Side-chain changes in a minibinder against Regulator of microtubule dynamics protein 2

The starting design was a 74-residue helical minibinder, modelled with its first two helices against isoform 3 of Regulator of microtubule dynamics protein 2. Computation supplied the structures and told which way each change moved binding, and no measurement checked either.

Target sequence: MGKCLRYITANTDTEEQSFPVPKAFNTRVEELNLDVLLQKVDHLRMSESGKSESFELLRDHKEKFRDEIEFMWRFARAYGDMYELSTNTQEKKHYANIGKTLSERAINRAPMNGHCHLWYAVLCGYVSEFEGLQNKINYGHLFKEHLDIAIKLLPEEPFLYYLKGRYCYTVSKLSWIEKKMAATLFGKIPSSTVQEALHNFLKVHFVYPLF

Starting binder: MKSIDALRDILREVKAKNDPADNENLLGIMQEFLREALRKAREQGLSEEIRAEIAALREMIKELREVMERNARQ

Here is the predicted structure of the unmutated complex.
Amino acid sequence: MGKCLRYITANTDTEEQSFPVPKAFNTRVEELNLDVLLQKVDHLRMSESGKSESFELLRDHKEKFRDEIEFMWRFARAYGDMYELSTNTQEKKHYANIGKTLSERAINRAPMNGHCHLWYAVLCGYVSEFEGLQNKINYGHLFKEHLDIAIKLLPEEPFLYYLKGRYCYTVSKLSWIEKKMAATLFGKIPSSTVQEALHNFLKVHFVYPLF
Amino acid sequence: MKSIDALRDILREVKAKNDPADNENLLGIMQEFLREALRKAREQGLSEEIRAEIAALREMIKELREVMERNARQ
């Protein structure tokens, strides 16, 4: 049982970058500190069966870490994982909406964090699946905007170039009617080519190999 | 109404070109807009704006279907 020492100064320098304090100071094991939790979350989600466990682990610790930026975007990501695992349309819609809201809050608190923008973009894409064409176009704009921000902040992250390639391919297949609707409603003509899509996909494979 | 004006302009171009793929694509888009307008009416009530939107969409869908039906009989 640790002593409650209010306002121990931490979280401003090297100790904050990875760990608020180097080690736990009490003999009672706190369930998990943030760094250990997040490492376990990242590991578990590498398998399909581990994604549900990763989500539950995050959910069980949300009251403790709800305001931690590194927790918030991983929780949003986990909602996206649950969206993908679900086979029920209403369940998918709930996961997508909650994840989008959470990632939006994360962006507002840490607008220079690339992961926050990445998962907001992904979740906008998921929410758009349940929207009519007009809202789908708007979510497409949001996807592109935040994906481009994420690429600027995380230029070494291969997943971003996969997403960009998918975006470019999707846009390259839009009909002239769909493009004209987008231009009229939002003042922007979405434009890309199959060659641009291929360029981004090759960055994933050739330049940024996955382990 | 901005969406309706855009659709009306597009319908004019699609009718003039009369390409079967364009006709099918626009029909699907207009039907999606109608479904959304009807959902809004059910959830939020039938405002004058929503009523006008529904009427316009039904009219445009009817226009396009008549063109597509005529093409199918040629």

The site combined two stretches of the target, Gly132 to Gln134 and Ser175 to Leu185. Binder Ala6, Leu7, Ile10 and Val14 on helix 1, and Leu26, Ile29 and Phe33 on helix 2, covered a largely hydrophobic surface that included target Leu133, Trp176, Ile177 and Met181. Binder Ser3, Asp22 and Asn25 hydrogen-bonded to target Gln134, Trp176 and Ser175 respectively, and binder Glu13 formed a salt bridge with target Lys180. Each mutant below was made from, and compared with, the best design up to that point, called the parent sequence.

Mutant 1. I29M replaced a helix 2 isoleucine that rested against target Leu133 and Ile177. The change was predicted to be neutral, and the parent sequence stayed. Methionine kept those contacts and also reached target Glu178 and Met181, but the wider coverage brought no evident gain, perhaps because a flexible chain costs more to hold still.

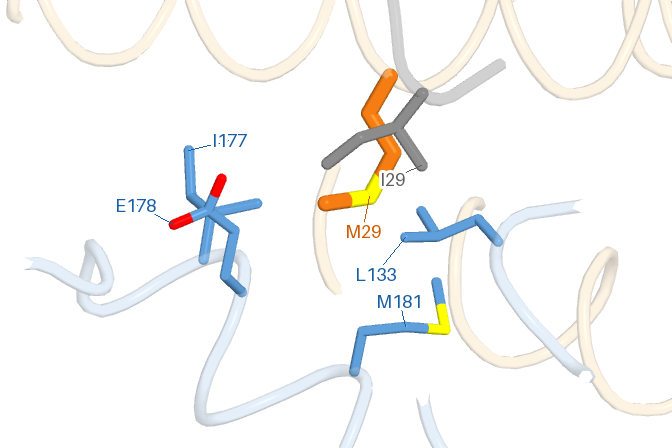
I29M beside target Leu133, Ile177, Glu178 and Met181, with the old side chain gray, the new one orange and the target's residues blue. Dashes in these pictures mark polar contacts in a single prediction; only those that persist from model to model count as bonds in the text.

Mutant 2. S3M and E32Y came together. Binder Ser3 had hydrogen-bonded to target Gln134 and touched Leu185, while Glu32 only grazed target Gly132 and Leu133. Predicted affinity was lower, so both were dropped. The complex could not be modelled with confidence. Methionine cannot replace the serine hydroxyl and tyrosine adds bulk, so either could have been responsible.

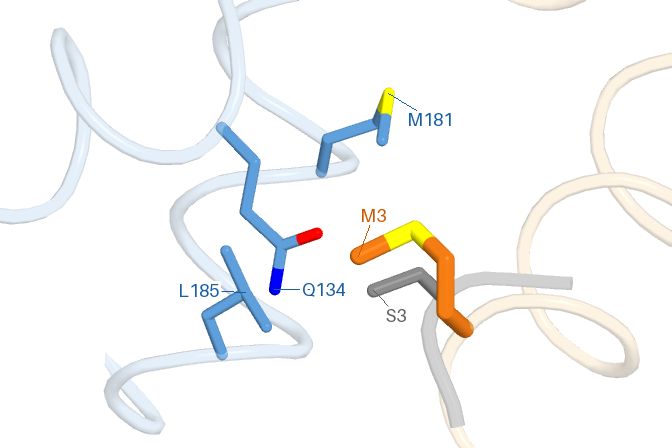
S3M with target Gln134, Met181 and Leu185.

Mutant 3. I29R put arginine in place of the isoleucine lying on target Leu133 and Ile177. It underperformed badly in silico and was discarded. No reliable binding arrangement emerged. Since methionine had been tolerated here, the likely problem was burying a charged group among hydrophobic side chains.

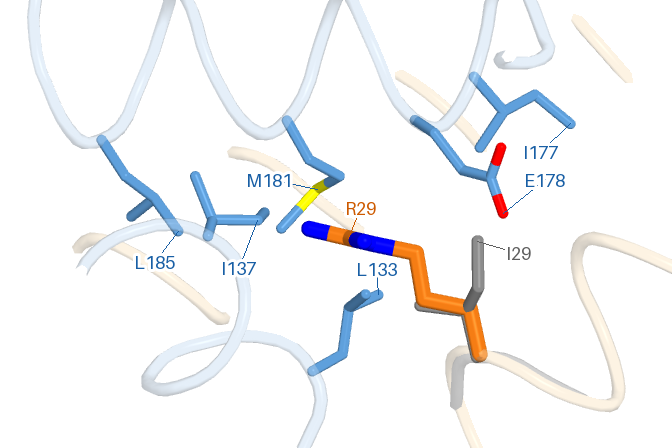
I29R, placed on the parent's pose, with target Leu133, Ile137, Ile177, Glu178, Met181 and Leu185.

Mutant 4. This one combined K17H, E32D and L57Y. Binder Lys17 had brushed target Trp176, Glu32 had brushed Gly132 and Leu133, and Leu57 on helix 3 had no lasting target contact. The predicted effect was positive, and all three entered the parent sequence. Asp32 settled against target Gly132 and Leu133 and hydrogen-bonded to the Leu133 backbone, whereas His17 and Tyr57 made no consistent contact. A shorter acid may have lined up better with that backbone, though its contribution was not isolated.

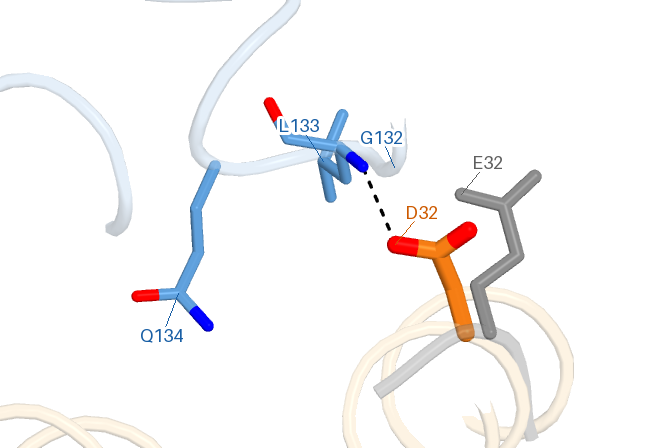
E32D with target Gly132, Leu133 and Gln134.

Mutant 5. D32Y exchanged that aspartate, with its backbone hydrogen bond and its packing on target Gly132 and Leu133, for an aromatic ring. This was predicted to diminish binding sharply, and Asp32 stayed. The model gave no dependable placement. Tyrosine probably could neither fit so near the target backbone nor reproduce the bond, which would also be consistent with mutant 2.

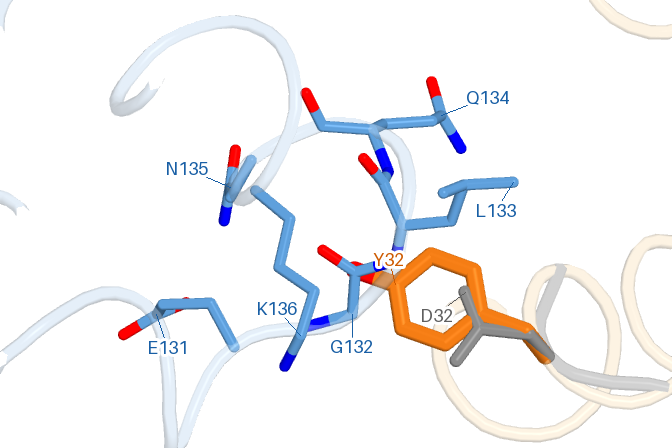
D32Y, placed on the parent's pose, with target Glu131 through Lys136.

Mutant 6. A6G removed a helix 1 methyl group that, in the parent sequence, sat against target Thr184. The change was predicted to be beneficial and was carried forward. Gly6 made only glancing contact with Thr184. The contacts did not explain the gain, and glycine usually destabilizes a helix.

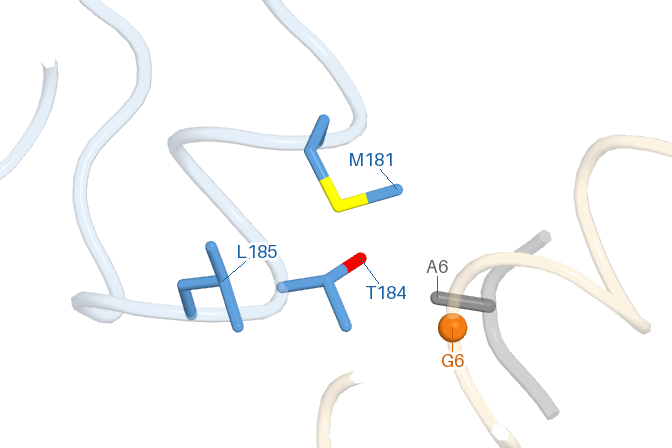
A6G with target Met181, Thr184 and Leu185.

Mutant 7. S3A took away the hydroxyl with which binder Ser3 hydrogen-bonded to target Gln134. The predicted effect was negative, so serine was retained. Ala3 just skimmed target Met181 and Leu185, while binder Ile10 picked up contact with Ile177. Alanine adds no bulk, which made the missing hydrogen bond the simplest explanation.

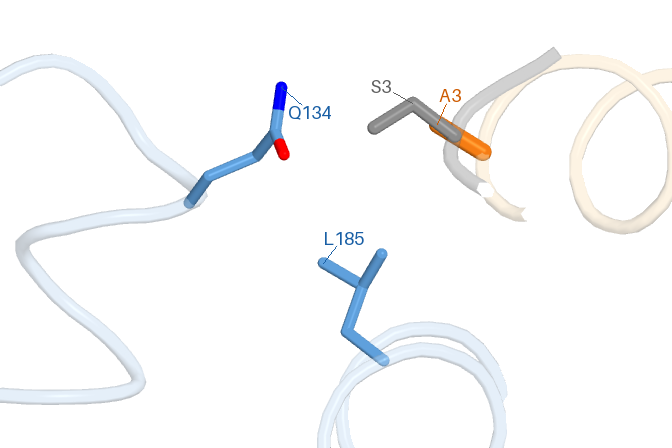
S3A with target Gln134 and Leu185.

Mutant 8. S3T and F33N altered the serine bonded to target Gln134 and the phenylalanine lying across target Leu133, Gln134 and Met181. Predicted affinity was much lower, and neither was kept. Thr3 touched Gln134 without a hydrogen bond despite its hydroxyl, and Asn33 hardly reached the ring's former partners. Binder Ile10 gained contact with target Ile177, but Asp32 lost its packing and backbone bond, and Glu36 came near the like-charged target Glu131. Losing the ring plausibly loosened this part of helix 2, although the threonine may share the blame.

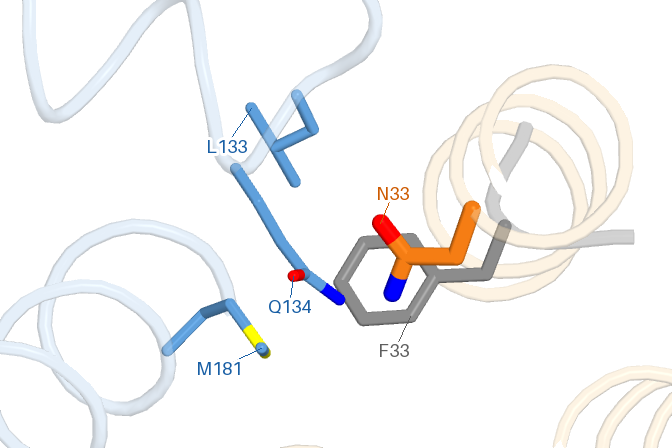
F33N with target Leu133, Gln134 and Met181.

Mutant 9. D22V replaced a helix 2 aspartate that hydrogen-bonded to target Trp176 and lay against Trp176 and Ile177. It was predicted to be strongly deleterious and was set aside. The binder's position became uncertain. Valine's side chain cannot accept a hydrogen bond, so this spot seemed to need a polar partner despite its hydrophobic neighbours.

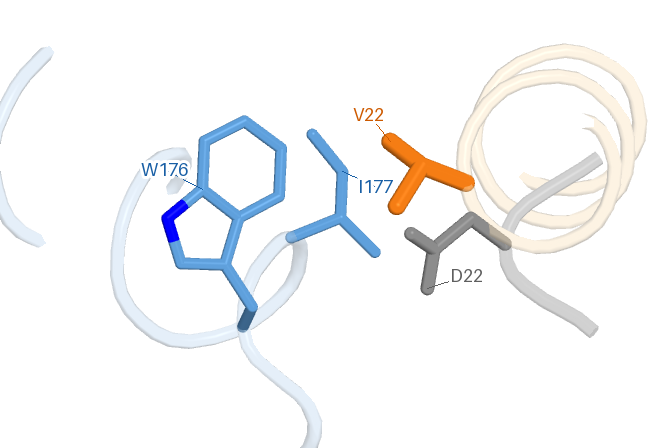
D22V with target Trp176 and Ile177.

Mutant 10. N25H was paired with I29M. Binder Asn25 had hydrogen-bonded to target Ser175 and touched Ile177, while Ile29 in this parent sequence contacted only Leu133. The pair outperformed in silico and was adopted. His25 preserved both interactions and added target Glu178, and Met29 spanned Leu133, Ile177, Glu178 and Met181. On helix 1, Lys2 gained target Leu185, and Ile10 gained Trp176 and Ile177. Broader packing with the hydrogen bond intact was a plausible cause. I29M alone had been neutral, but in a different background, so histidine could not be given sole credit.

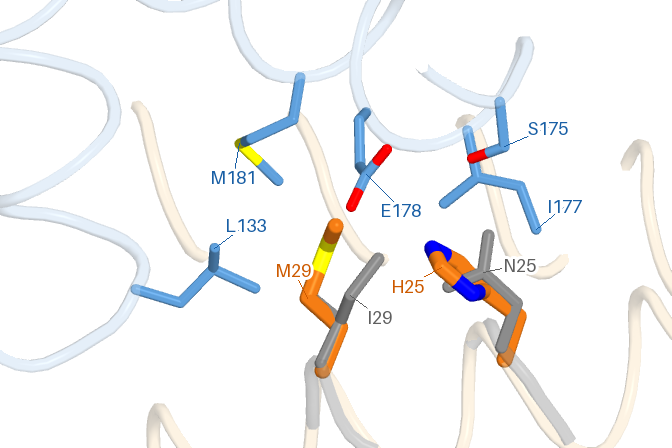
I29M and N25H with target Leu133, Ser175, Ile177, Glu178 and Met181.

Mutant 11. M30Q changed a helix 2 methionine with no persistent target contact. It was predicted to diminish binding, leaving Met30 in place. Gln30 did not engage the target either, but binder Ile10 lost its contact with target Trp176. The methionine may have supported the binder's own helix packing, letting a polar replacement disturb the interface indirectly.

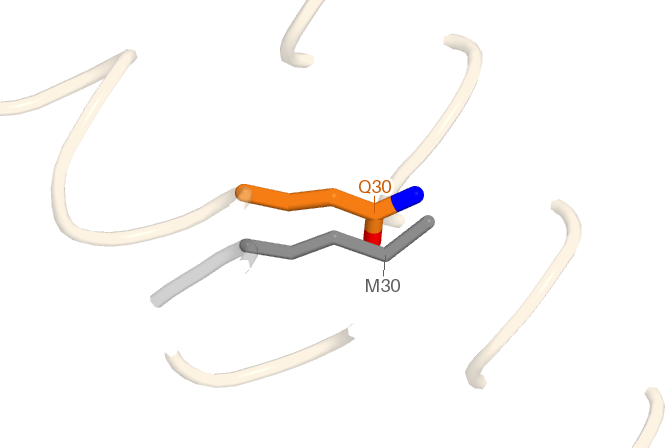
M30Q, with no target residue near enough to be drawn.

Mutant 12. K40R swapped one positive side chain for another at a helix 2 position without regular target contact. Predicted affinity was essentially unchanged, and lysine remained. Arg40 also stayed clear of the target, as might be expected for a conservative change outside the interface.

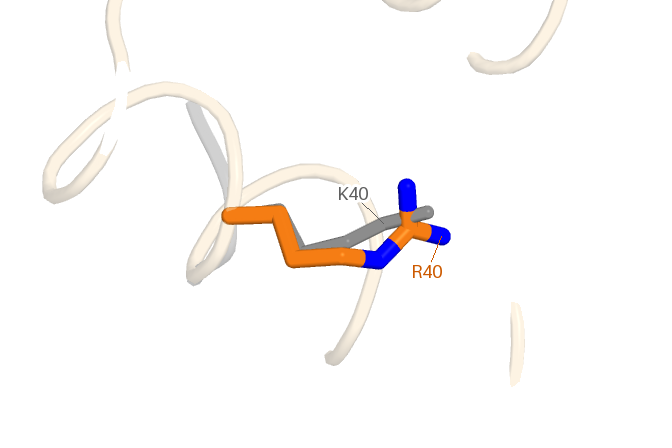
K40R, with no target residue within drawing range.

Mutant 13. I10A, H17R and Y57R were made at once. Binder Ile10 had nestled among target Trp176, Ile177, Lys180 and Met181, His17 had no stable contact, and Tyr57 lightly touched Gln134. The predicted effect was strongly negative, and the set was rejected. No trustworthy complex was obtained. Shrinking Ile10 probably left a gap in the hydrophobic patch, but the arginines could also have contributed.

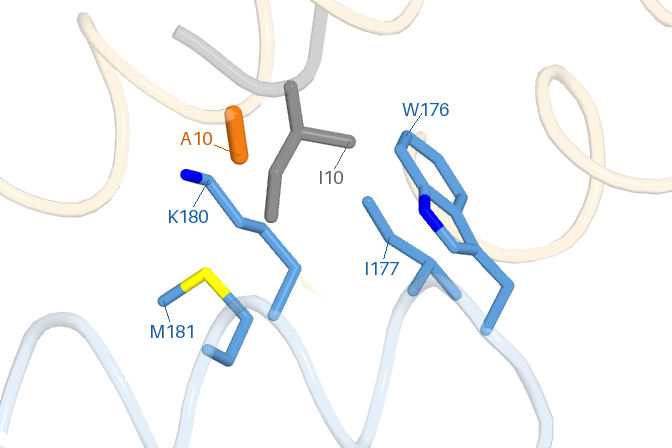
I10A with target Trp176, Ile177, Lys180 and Met181.

Mutant 14. The changes were K2W, H25K and D32Q. Binder Lys2 had leaned on target Leu185, His25 had bonded to Ser175 while touching Ile177 and Glu178, and Asp32 had sat against Gly132 and Leu133, bonding to the latter's backbone. The mutant fell far below the parent sequence in silico and went no further. Its placement was too uncertain to read contacts from. Longer, more flexible side chains at 25 and 32 may have missed the hydrogen bonds, though the bulky tryptophan could not be excluded as a cause.

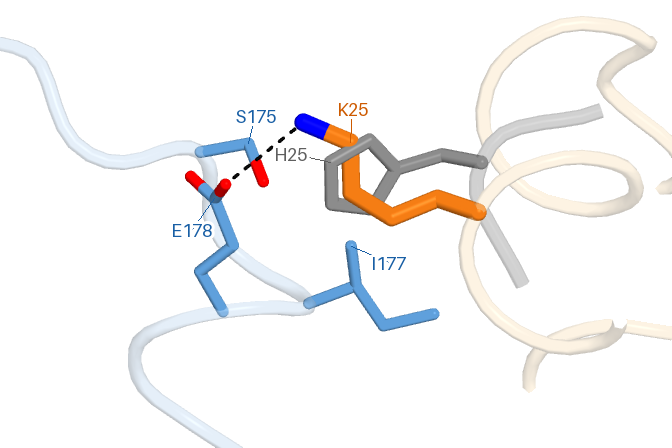
H25K with target Ser175, Ile177 and Glu178.

Mutant 15. L7T substituted threonine for the helix 1 leucine packed against target Met181. Predicted affinity was far lower, so leucine stayed. Thr7 scarcely reached target Met181 and Thr184. Binder Lys2 also lost target Leu185, and Ile10 lost Trp176 and Ile177. A shorter, more polar residue with less preference for helices apparently unseated this stretch of helix 1.

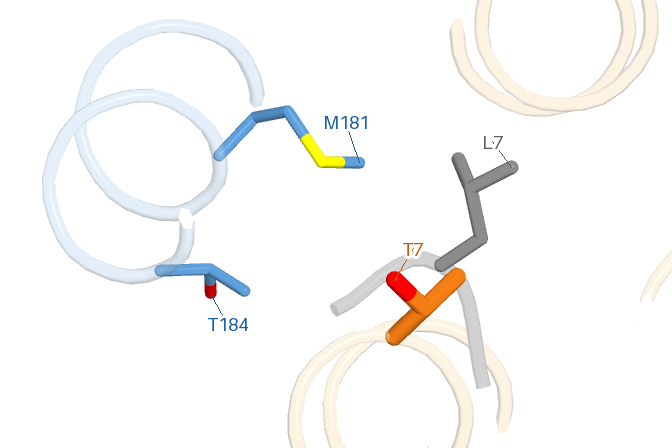
L7T with target Met181 and Thr184.

Mutant 16. E36N shortened and neutralized a helix 2 glutamate that rested on target Gly132. It was predicted to boost binding and joined the parent sequence. Asn36 hydrogen-bonded to target Gln134, and binder Asp32 gained a bond to the Gln134 backbone, while Asp32 and Phe33 stopped packing on Leu133. The new bonds seemed to outweigh the lost packing, and removing a negative charge in the vicinity of target Glu131 may have helped.

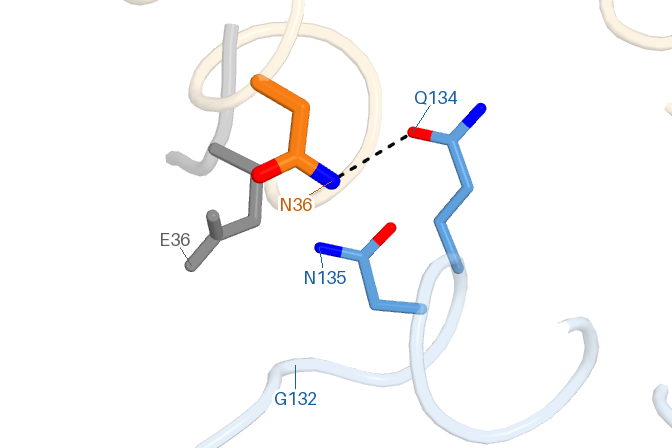
E36N with target Gly132, Gln134 and Asn135.

Mutant 17. K2Q and E13N each removed a charge from helix 1. Binder Lys2 had touched target Leu185, and Glu13 had packed against Trp176 and Lys180, forming a salt bridge with the lysine. Together they were predicted to be highly deleterious and were not retained. The model could not place the binder confidently. Asparagine is shorter and uncharged, so losing the salt bridge was a likely cause, though it was not separated from K2Q.

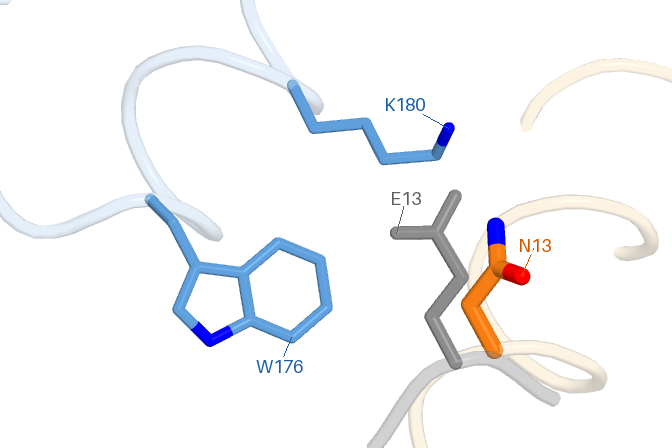
E13N with target Trp176 and Lys180.

The best design overall was mutant 16, carrying A6G, K17H, N25H, I29M, E32D, E36N and L57Y. It greatly outperformed the starting design in silico, and its interface was modelled with confidence.

Final binder: MKSIDGLRDILREVKAHNDPADNEHLLGMMQDFLRNALRKAREQGLSEEIRAEIAAYREMIKELREVMERNARQ

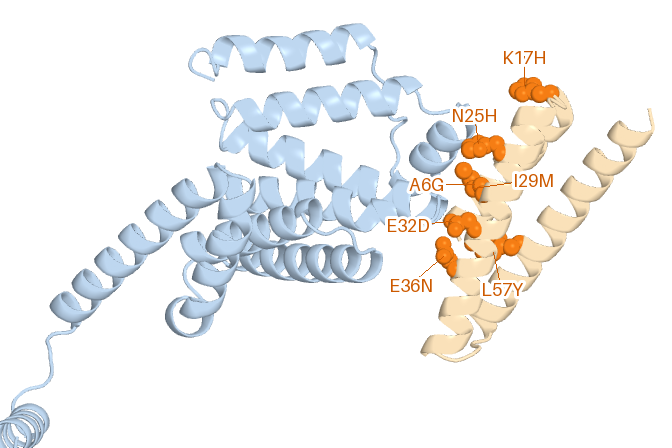
The whole final complex, with the target pale blue, the binder pale orange and the side chains that differ from the start as orange spheres.

For this target, the predictions favored a hydrophobic centre bordered by well-placed polar groups. Binder Leu7, Ile10, Val14, Met29 and Phe33 together covered target Leu133, Trp176, Ile177 and Met181. Leu7 and an uncharged hydrophobic residue at 29 had the most direct support, while Ile10 and Phe33 were changed only in combinations.

Around that centre, the predictions favored binder Asp22 bonding to target Trp176, His25 to Ser175, and the short polar Asp32 and Asn36 to the Leu133 and Gln134 stretch, with an acid at 13 probably needed opposite Lys180. Glycine was preferred to alanine at 6. Ser3 and Met30 had done better than their replacements, although neither was among the final design's main contacts. The changes to avoid, by these predictions, were burying a charge at 29, putting a bulky ring at 32, giving up the hydrogen bond at 22, and making the central hydrophobic residues smaller or more polar.